Interviewer: What is the target?

Designer: Elongation factor P, a translation factor, from Candidatus Berkelbacteria, possibly just one domain of it. The site spans several strands and neighbouring loops.

Interviewer: The target sequence is MLNIAQLKVGTKFEYKDEPWIVLESNHLKLGRGGGIQQLKIKNLLNGKIVNQNIKGNEKFEEADIQTKNIQFLYTSNDESFFMDCADFEQFIIKTDLIENKLKFIKSEQNVSGVFYQDKLIEINLPDKVTMKVIGAETGLKGDRQSAGTKPVTIETGAIIQAPLFIKKDDLIVINTQNGTYSERKK

The starting design, a 70-residue minibinder, is SRRRRFQREIERLRRQYQEAQAAARPIFAELFGVGPGGEFNQAQASLLNRYLFERFRPERREVRRRARRQ

Here is the predicted structure of the unmutated complex.
């Protein structure tokens, strides 16, 4: 059981029968004997963020959140399929929940699966991935481009901004958290 | 022990899966029209992964069944 003082940033708790994580937590003292915990919380199943005030005597259960290394297999009928390589167990998540992350997943790449009550609810990518450039403009002479970047197409079909010196067939390292170019591999 | 036997069974399945993948990839490459050293796009890779995963479904179920009995 968690009291309001234990609802700190990063705490995962059960609220209205769903798992939530505390994003912000602030304690307000209200004169004699009373306190309010002001929370910004995120629902781990659907990503909704709400603000919630909690009075000092409420109690909560910790949410059972676990992680596993899993491998992407394929997508079919709006579902994406993953496998735990250690025991070959299958896990399924709706594709629209991870669509923006799939563009940075290569075939057979391992990812971290986030589980609630043995159900896959989210995936986390490695911070960095290496991708082959399959499309890049080569002739930007005479143009007043001040940014020093251009769009390139990576092997998954996604488009990212990269330095002007990047060419087709280069290998580039991408920060998966924000989709930005990090460096060129030799 | 029971745990060590399960681990050995999983390692055997993993090697069989890897061998099947190596054998299947050139066949799928020919079907897709991908030349030697060519890479599969995500849709092509997904078809190969689906084939391999379904190919080994009985073996995965058997390993789990044995683990539960002991």
């Amino acid at each position: 059981m968690l009291n309001i003082a234990q609802l700190k940033v990063g705490t995962k708790f059960e609220y209205k029968d769903e798992p939530w994580i505390v994003l912000e937590s602030n304690h307000l003292k209200l004169g004699r004997g009373g306190g309010i915990q002001q929370l910004k919380i995120k629902n781990l199943l659907n990503g909704k963020i709400v603000n919630q005030n909690i009075k000092g005597n409420e109690k909560f259960e910790e949410a059972d959140i676990q992680t596993k290394n899993i491998q992407f297999l394929y997508t079919s009928n709006d579902e994406s399929f993953f496998m735990d390589c250690a025991d070959f167990e299958q896990f399924i998540i709706k594709t629209d929940l991870i669509e923006n992350k799939l563009k940075f997943i290569k075939s057979e790449q391992n990812v971290s699966g986030v589980f609630y009550q043995d159900k896959l609810i989210e995936i986390n990518l490695p911070d960095k991935v290496t991708m082959k450039v399959i499309g890049a403009e080569t002739g930007l002479k005479g143009d007043r481009q001040s940014a020093g970047t251009k769009p390139v197409t990576i092997e998954t079909g996604a488009i990212i901004q990269a330095p002007l010196f990047i060419k087709k067939d280069d290998l580039i390292v991408i920060n998966t958290q924000n989709g930005t170019y990090s460096e060129r591999k030799k | 022990s029971r745990r060590r036997r399960f681990q050995r069974e999983i390692e055997r399945l993993r090697r069989q899966y890897q061998e099947a993948q190596a054998a299947a990839r050139p066949i799928f490459a020919e079907l897709f029209g991908v030349g030697p050293g060519g890479e599969f796009n995500q849709a092509q890779a997904s078809l190969l992964n689906r084939y391999l995963f379904e190919r080994f479904r009985p073996e995965r179920r058997e390993v789990r069944r044995r683990a539960r009995r002991q």

How do they meet?

Designer: The binder's first helix lies against target Asp87 and Phe88, while its second crosses target Leu73, Tyr74 and Gln90. Every structure and binding outcome here is computed, not measured.

Interviewer: Take E39V. The binder's loop residue Glu39 sits near target Glu155, a like charge.

Designer: Predicted binding is essentially unchanged. Val39 makes no lasting contact, and the repulsion apparently matters little. The starting design stays.

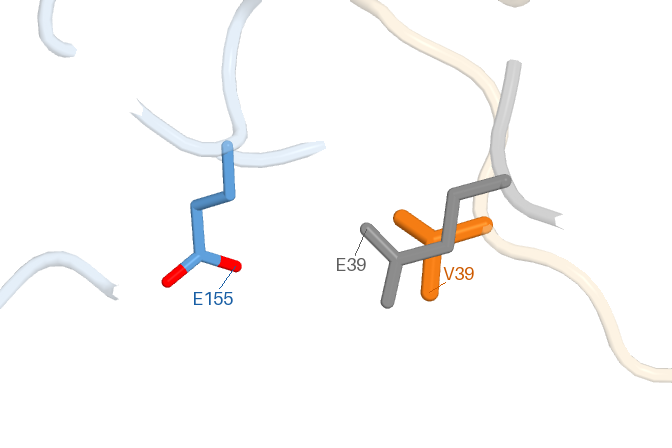
E39V near target Glu155, with the old side chain gray, the new one orange and target residues blue. In every panel, a dashed line is a polar contact in that particular model; some don't hold up in repeat predictions, and the text doesn't count them.

Interviewer: What about Y17E+Q42N+F53M+R60E? Tyr17 and Arg60 touch target Phe88. Gln42 meets target Phe72 and the Leu102 backbone, and Phe53 covers target Leu73, Met83 and Gln90.

Designer: It scores below the start, with no reliable placement. Losing aromatic rings from a largely nonpolar patch may hurt, but no single replacement can be blamed.

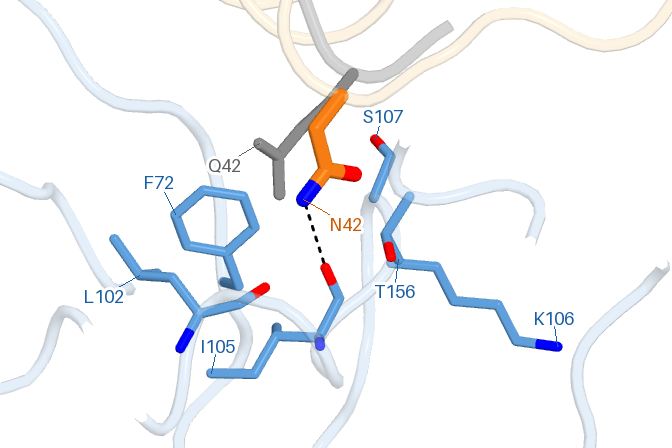
Q42N with target Phe72, Leu102 and Ser107.

Interviewer: In I10T+R50N, Ile10 rests against target Asp87, while Arg50 lies on target Tyr74 and hydrogen-bonds to Ser76.

Designer: Predicted binding is weaker and the pose uncertain. Both new side chains are smaller and may cover less of the target.

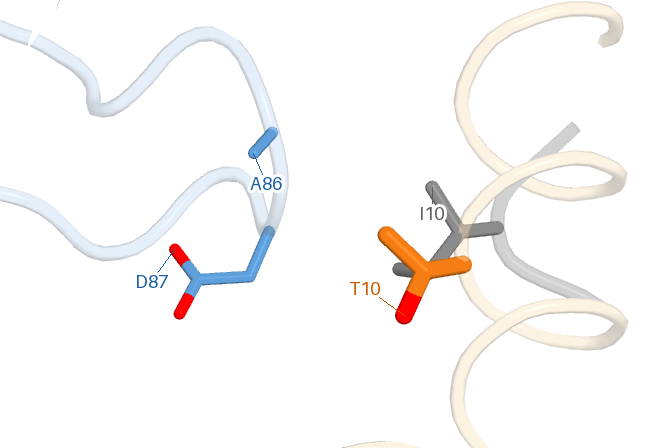
I10T with target Ala86 and Asp87.

Interviewer: And N49T+F53N? Both old residues touch target Leu73, and Asn49 hydrogen-bonds to its backbone.

Designer: This falls below the start, without a dependable pose. The lost hydrogen bond, the lost ring or both could be responsible.

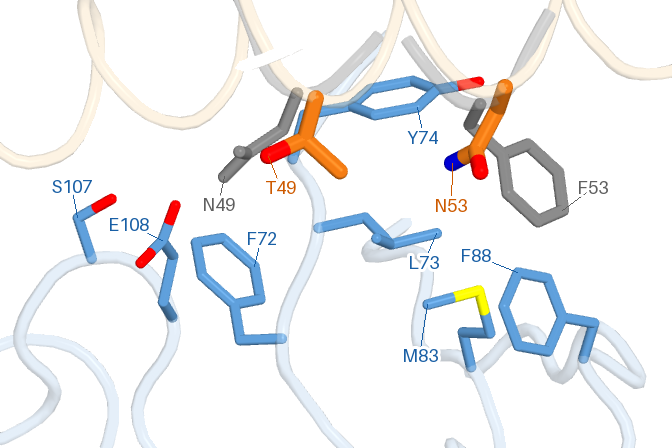
N49T+F53N laid onto the earlier design's pose, with target Leu73, Tyr74 and Met83.

Interviewer: What does F53K do alone, in place of the ring on target Leu73, Met83 and Gln90?

Designer: It weakens predicted binding and leaves the placement unsettled. A charged, flexible chain probably suits that greasy patch poorly.

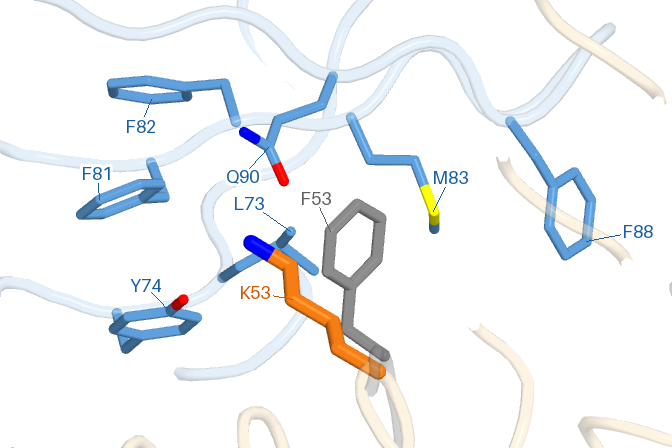
F53K laid onto the earlier design's pose, with target Leu73, Met83 and Gln90.

Interviewer: And F53W, at the same patch?

Designer: Predicted binding is stronger, making this the best design so far. Trp53 keeps those contacts, adds target Tyr74 and Phe88, and hydrogen-bonds to Gln90, although binder Gln42 leaves target Phe72. The larger ring seems to fill the patch more fully.

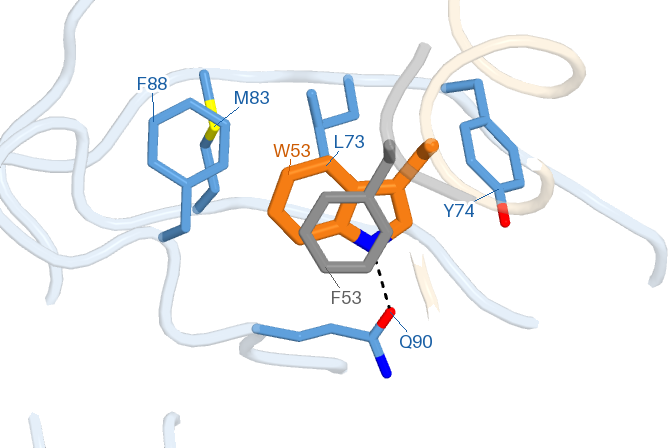
F53W with target Leu73, Tyr74, Met83, Phe88 and Gln90.

Interviewer: Building on that, S46A changes a second-helix serine that touches target Tyr74.

Designer: It scores below the Trp53 design, and its pose is unclear. The hydroxyl may matter, though the contacts don't show why.

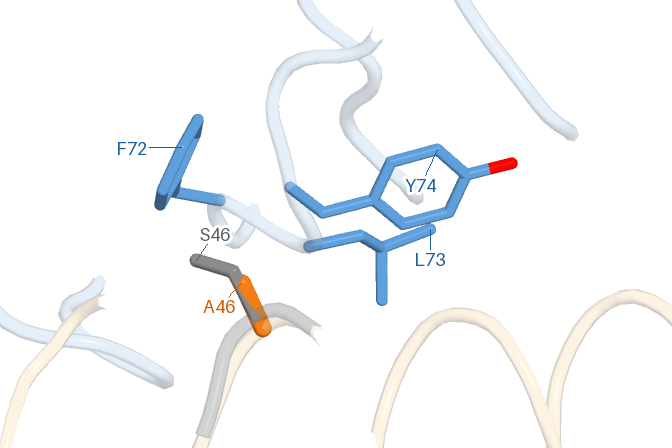
S46A with target Leu73 and Tyr74.

Interviewer: Consider R14M+Q42R+W53Q+R60V. Arg14 and Arg60 touch target Phe88, Arg14 also bonding to the Cys85 backbone. Gln42 meets target Thr156 and the Ile105 backbone, and Trp53 covers its patch.

Designer: Predicted binding is much weaker, with no trustworthy pose. Losing tryptophan is a plausible cause, but the other replacements may contribute.

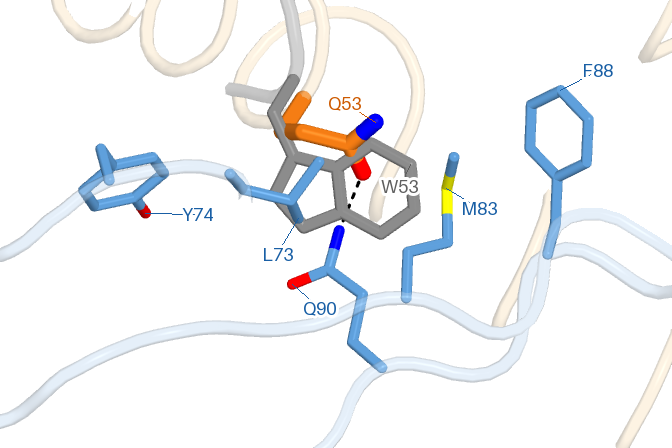
W53Q with target Leu73, Met83 and Gln90.

Interviewer: What of Q21K+R60Q? Gln21, in the first helix, hydrogen-bonds to target Glu108, and Arg60 leans on target Phe88.

Designer: The pair scores above the best design so far and is carried forward. Lys21 forms a salt bridge with Glu108, and Gln60 touches target Phe88 and Glu89. Binder Tyr17 gains target Met83, while Arg50 loses its bond to target Ser76. The charge pairing may help, but its effect isn't isolated.

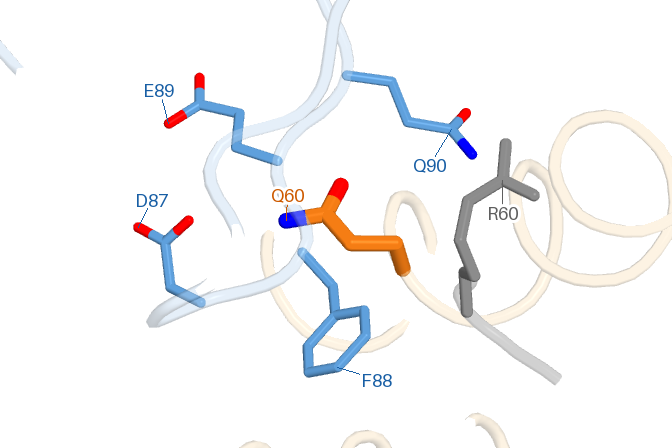
R60Q with target Phe88 and Glu89.

Interviewer: Next is S46V+N49R+R50W+W53L. Ser46 grazes target Tyr74, which Arg50 and Trp53 both contact. Asn49 touches target Leu73 and hydrogen-bonds to Ser107 and Glu108.

Designer: It lands far below, and cannot be placed with confidence. Reshaping so much of the second helix's face may spoil the fit.

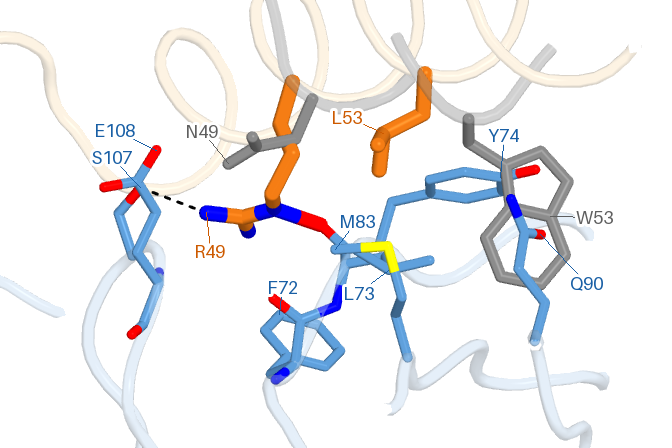
N49R+W53L with target Leu73, Met83 and Glu108.

Interviewer: How does R50M fare, with Arg50 lying on target Tyr74?

Designer: Predicted binding strengthens, so Met50 is kept. It still lies on Tyr74, while binder Gln60 gains target Gln90 and Arg64 engages target Asp87. A slim, flexible chain may settle more easily against the ring.

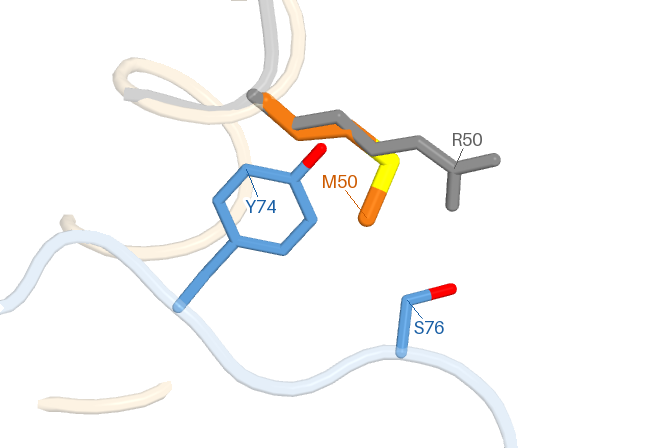
R50M with target Tyr74 and Ser76.

Interviewer: Then Q42M+A45S+M50I+R57Q. Gln42 hydrogen-bonds to the target backbone at Ile105 and Ser107, and Met50 rests on target Tyr74. Ala45 and Arg57 only brush target Ser107 and Gln90, respectively.

Designer: This scores far below the Met50 design. Ser45 and Ile50 keep the old contacts, but Gln57 has no steady partner. Met42 touches target Lys106 and Ser107 without hydrogen bonds, and binder Asn49 loses its bonds to target Ser107 and Glu108. Those polar losses may explain the drop.

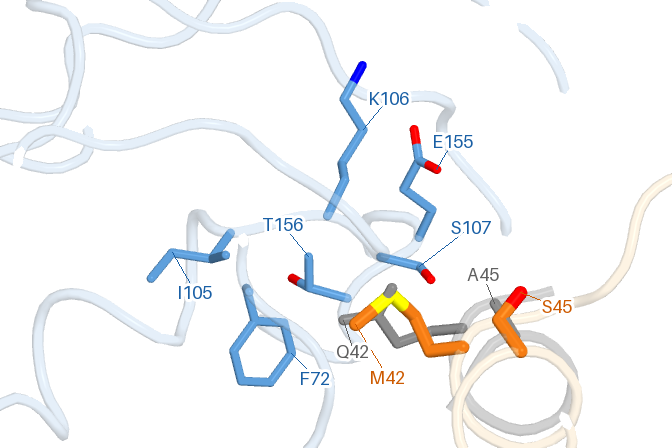
Q42M+A45S with target Ile105, Lys106 and Ser107.

Interviewer: And L13A+Q42F+M50G+R64Q? Leu13 grazes target Phe88, Gln42 and Met50 sit as before, and Arg64 forms salt bridges with target Asp87 and Glu89.

Designer: Much weaker predicted binding follows, with no clear pose. Glycine can destabilize a helix and glutamine cannot form salt bridges, but the causes can't be separated.

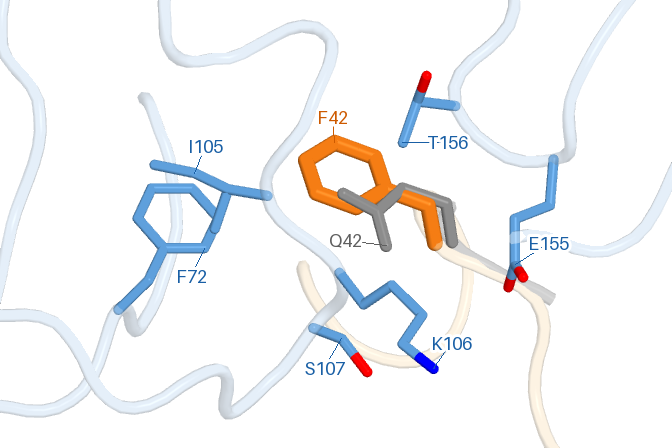
Q42F with target Ile105, Lys106 and Ser107.

Interviewer: What about Q42R alone, replacing the glutamine bonded to the target's Ile105 and Ser107 backbone?

Designer: It scores far below the best design so far. Arg42 touches target Phe72, Ser107 and Thr156 and bonds to the Leu102 and Ile105 backbone. Yet binder Tyr17 loses target Met83, and Trp53 loses target Phe81. The longer side chain may push the binder out of position.

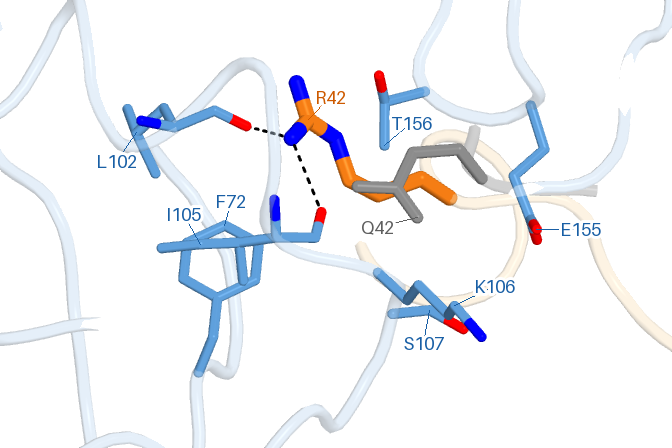
Q42R with target Phe72, Leu102, Ile105 and Thr156.

Interviewer: S46D changes the serine that lightly touches target Leu73, Tyr74 and Ser107.

Designer: Predicted binding is far weaker. Asp46 sits against Tyr74, while binder Asn49 loses its bond to target Glu108 and Trp53 leaves target Phe81. A charge without a partner may be costly here.

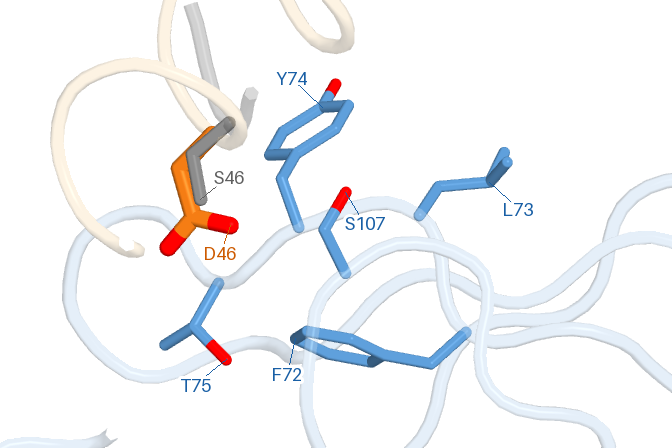
S46D with target Leu73, Tyr74 and Ser107.

Interviewer: And S46D+N49F+M50K+F56A? Ser46 and Met50 border target Tyr74, Asn49 bonds to target Ser107 and Glu108, and Phe56 skims target Gln90.

Designer: The combination scores above the Met50 design and replaces it. Asp46 now also hydrogen-bonds to the target's Thr75 backbone. Phe49 lies against target Tyr74, Ser107 and Glu108, Lys50 against Tyr74 and Ser76, and Ala56 has no steady contact. Binder Tyr17 loses target Met83 and Phe88. Lys50, one helical turn from Asp46, may balance its charge, though no replacement earns the credit alone.

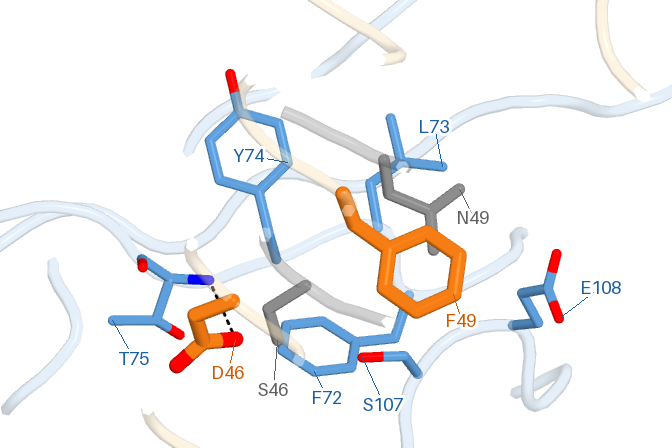
S46D+N49F with target Tyr74, Thr75, Ser107 and Glu108.

Interviewer: Which design is best overall?

Designer: That one, carrying Q21K+S46D+N49F+R50K+F53W+F56A+R60Q. It has a confidently modelled interface and much stronger predicted binding than the start.

Its sequence is SRRRRFQREIERLRRQYQEAKAAARPIFAELFGVGPGGEFNQAQADLLFKYLWERARPEQREVRRRARRQ

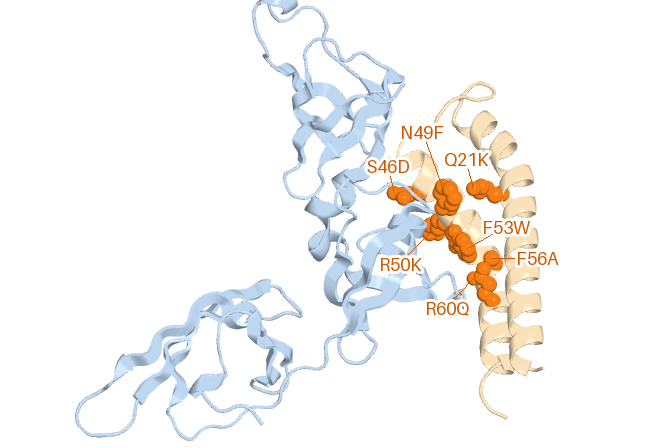
The final complex, with the target pale blue, the binder pale orange and side chains that differ from the start as orange spheres.

Interviewer: So what does this target want from a binder?

Designer: The predictions favor a large aromatic at binder position 53, preferably tryptophan, over target Leu73, Tyr74 and Met83. At 50 they favor a slim, flexible chain along Tyr74, either methionine or lysine in combination, and at 42 a glutamine that hydrogen-bonds to target Ser107.

Around that core, the best design covers target Phe88 with Ile10, Leu13, Arg14 and Gln60. It pairs Lys21 with target Glu108 and sets Arg64 beside target Asp87 and Glu89, though none of these positions is tested alone.

The predictions disfavor lysine at 53, and every design with a nonaromatic residue there scores lower. They also argue against arginine at 42, and against alanine or aspartate as a lone replacement at 46. Asp46 is favored only alongside Phe49, Lys50 and Ala56, so that group is best kept together.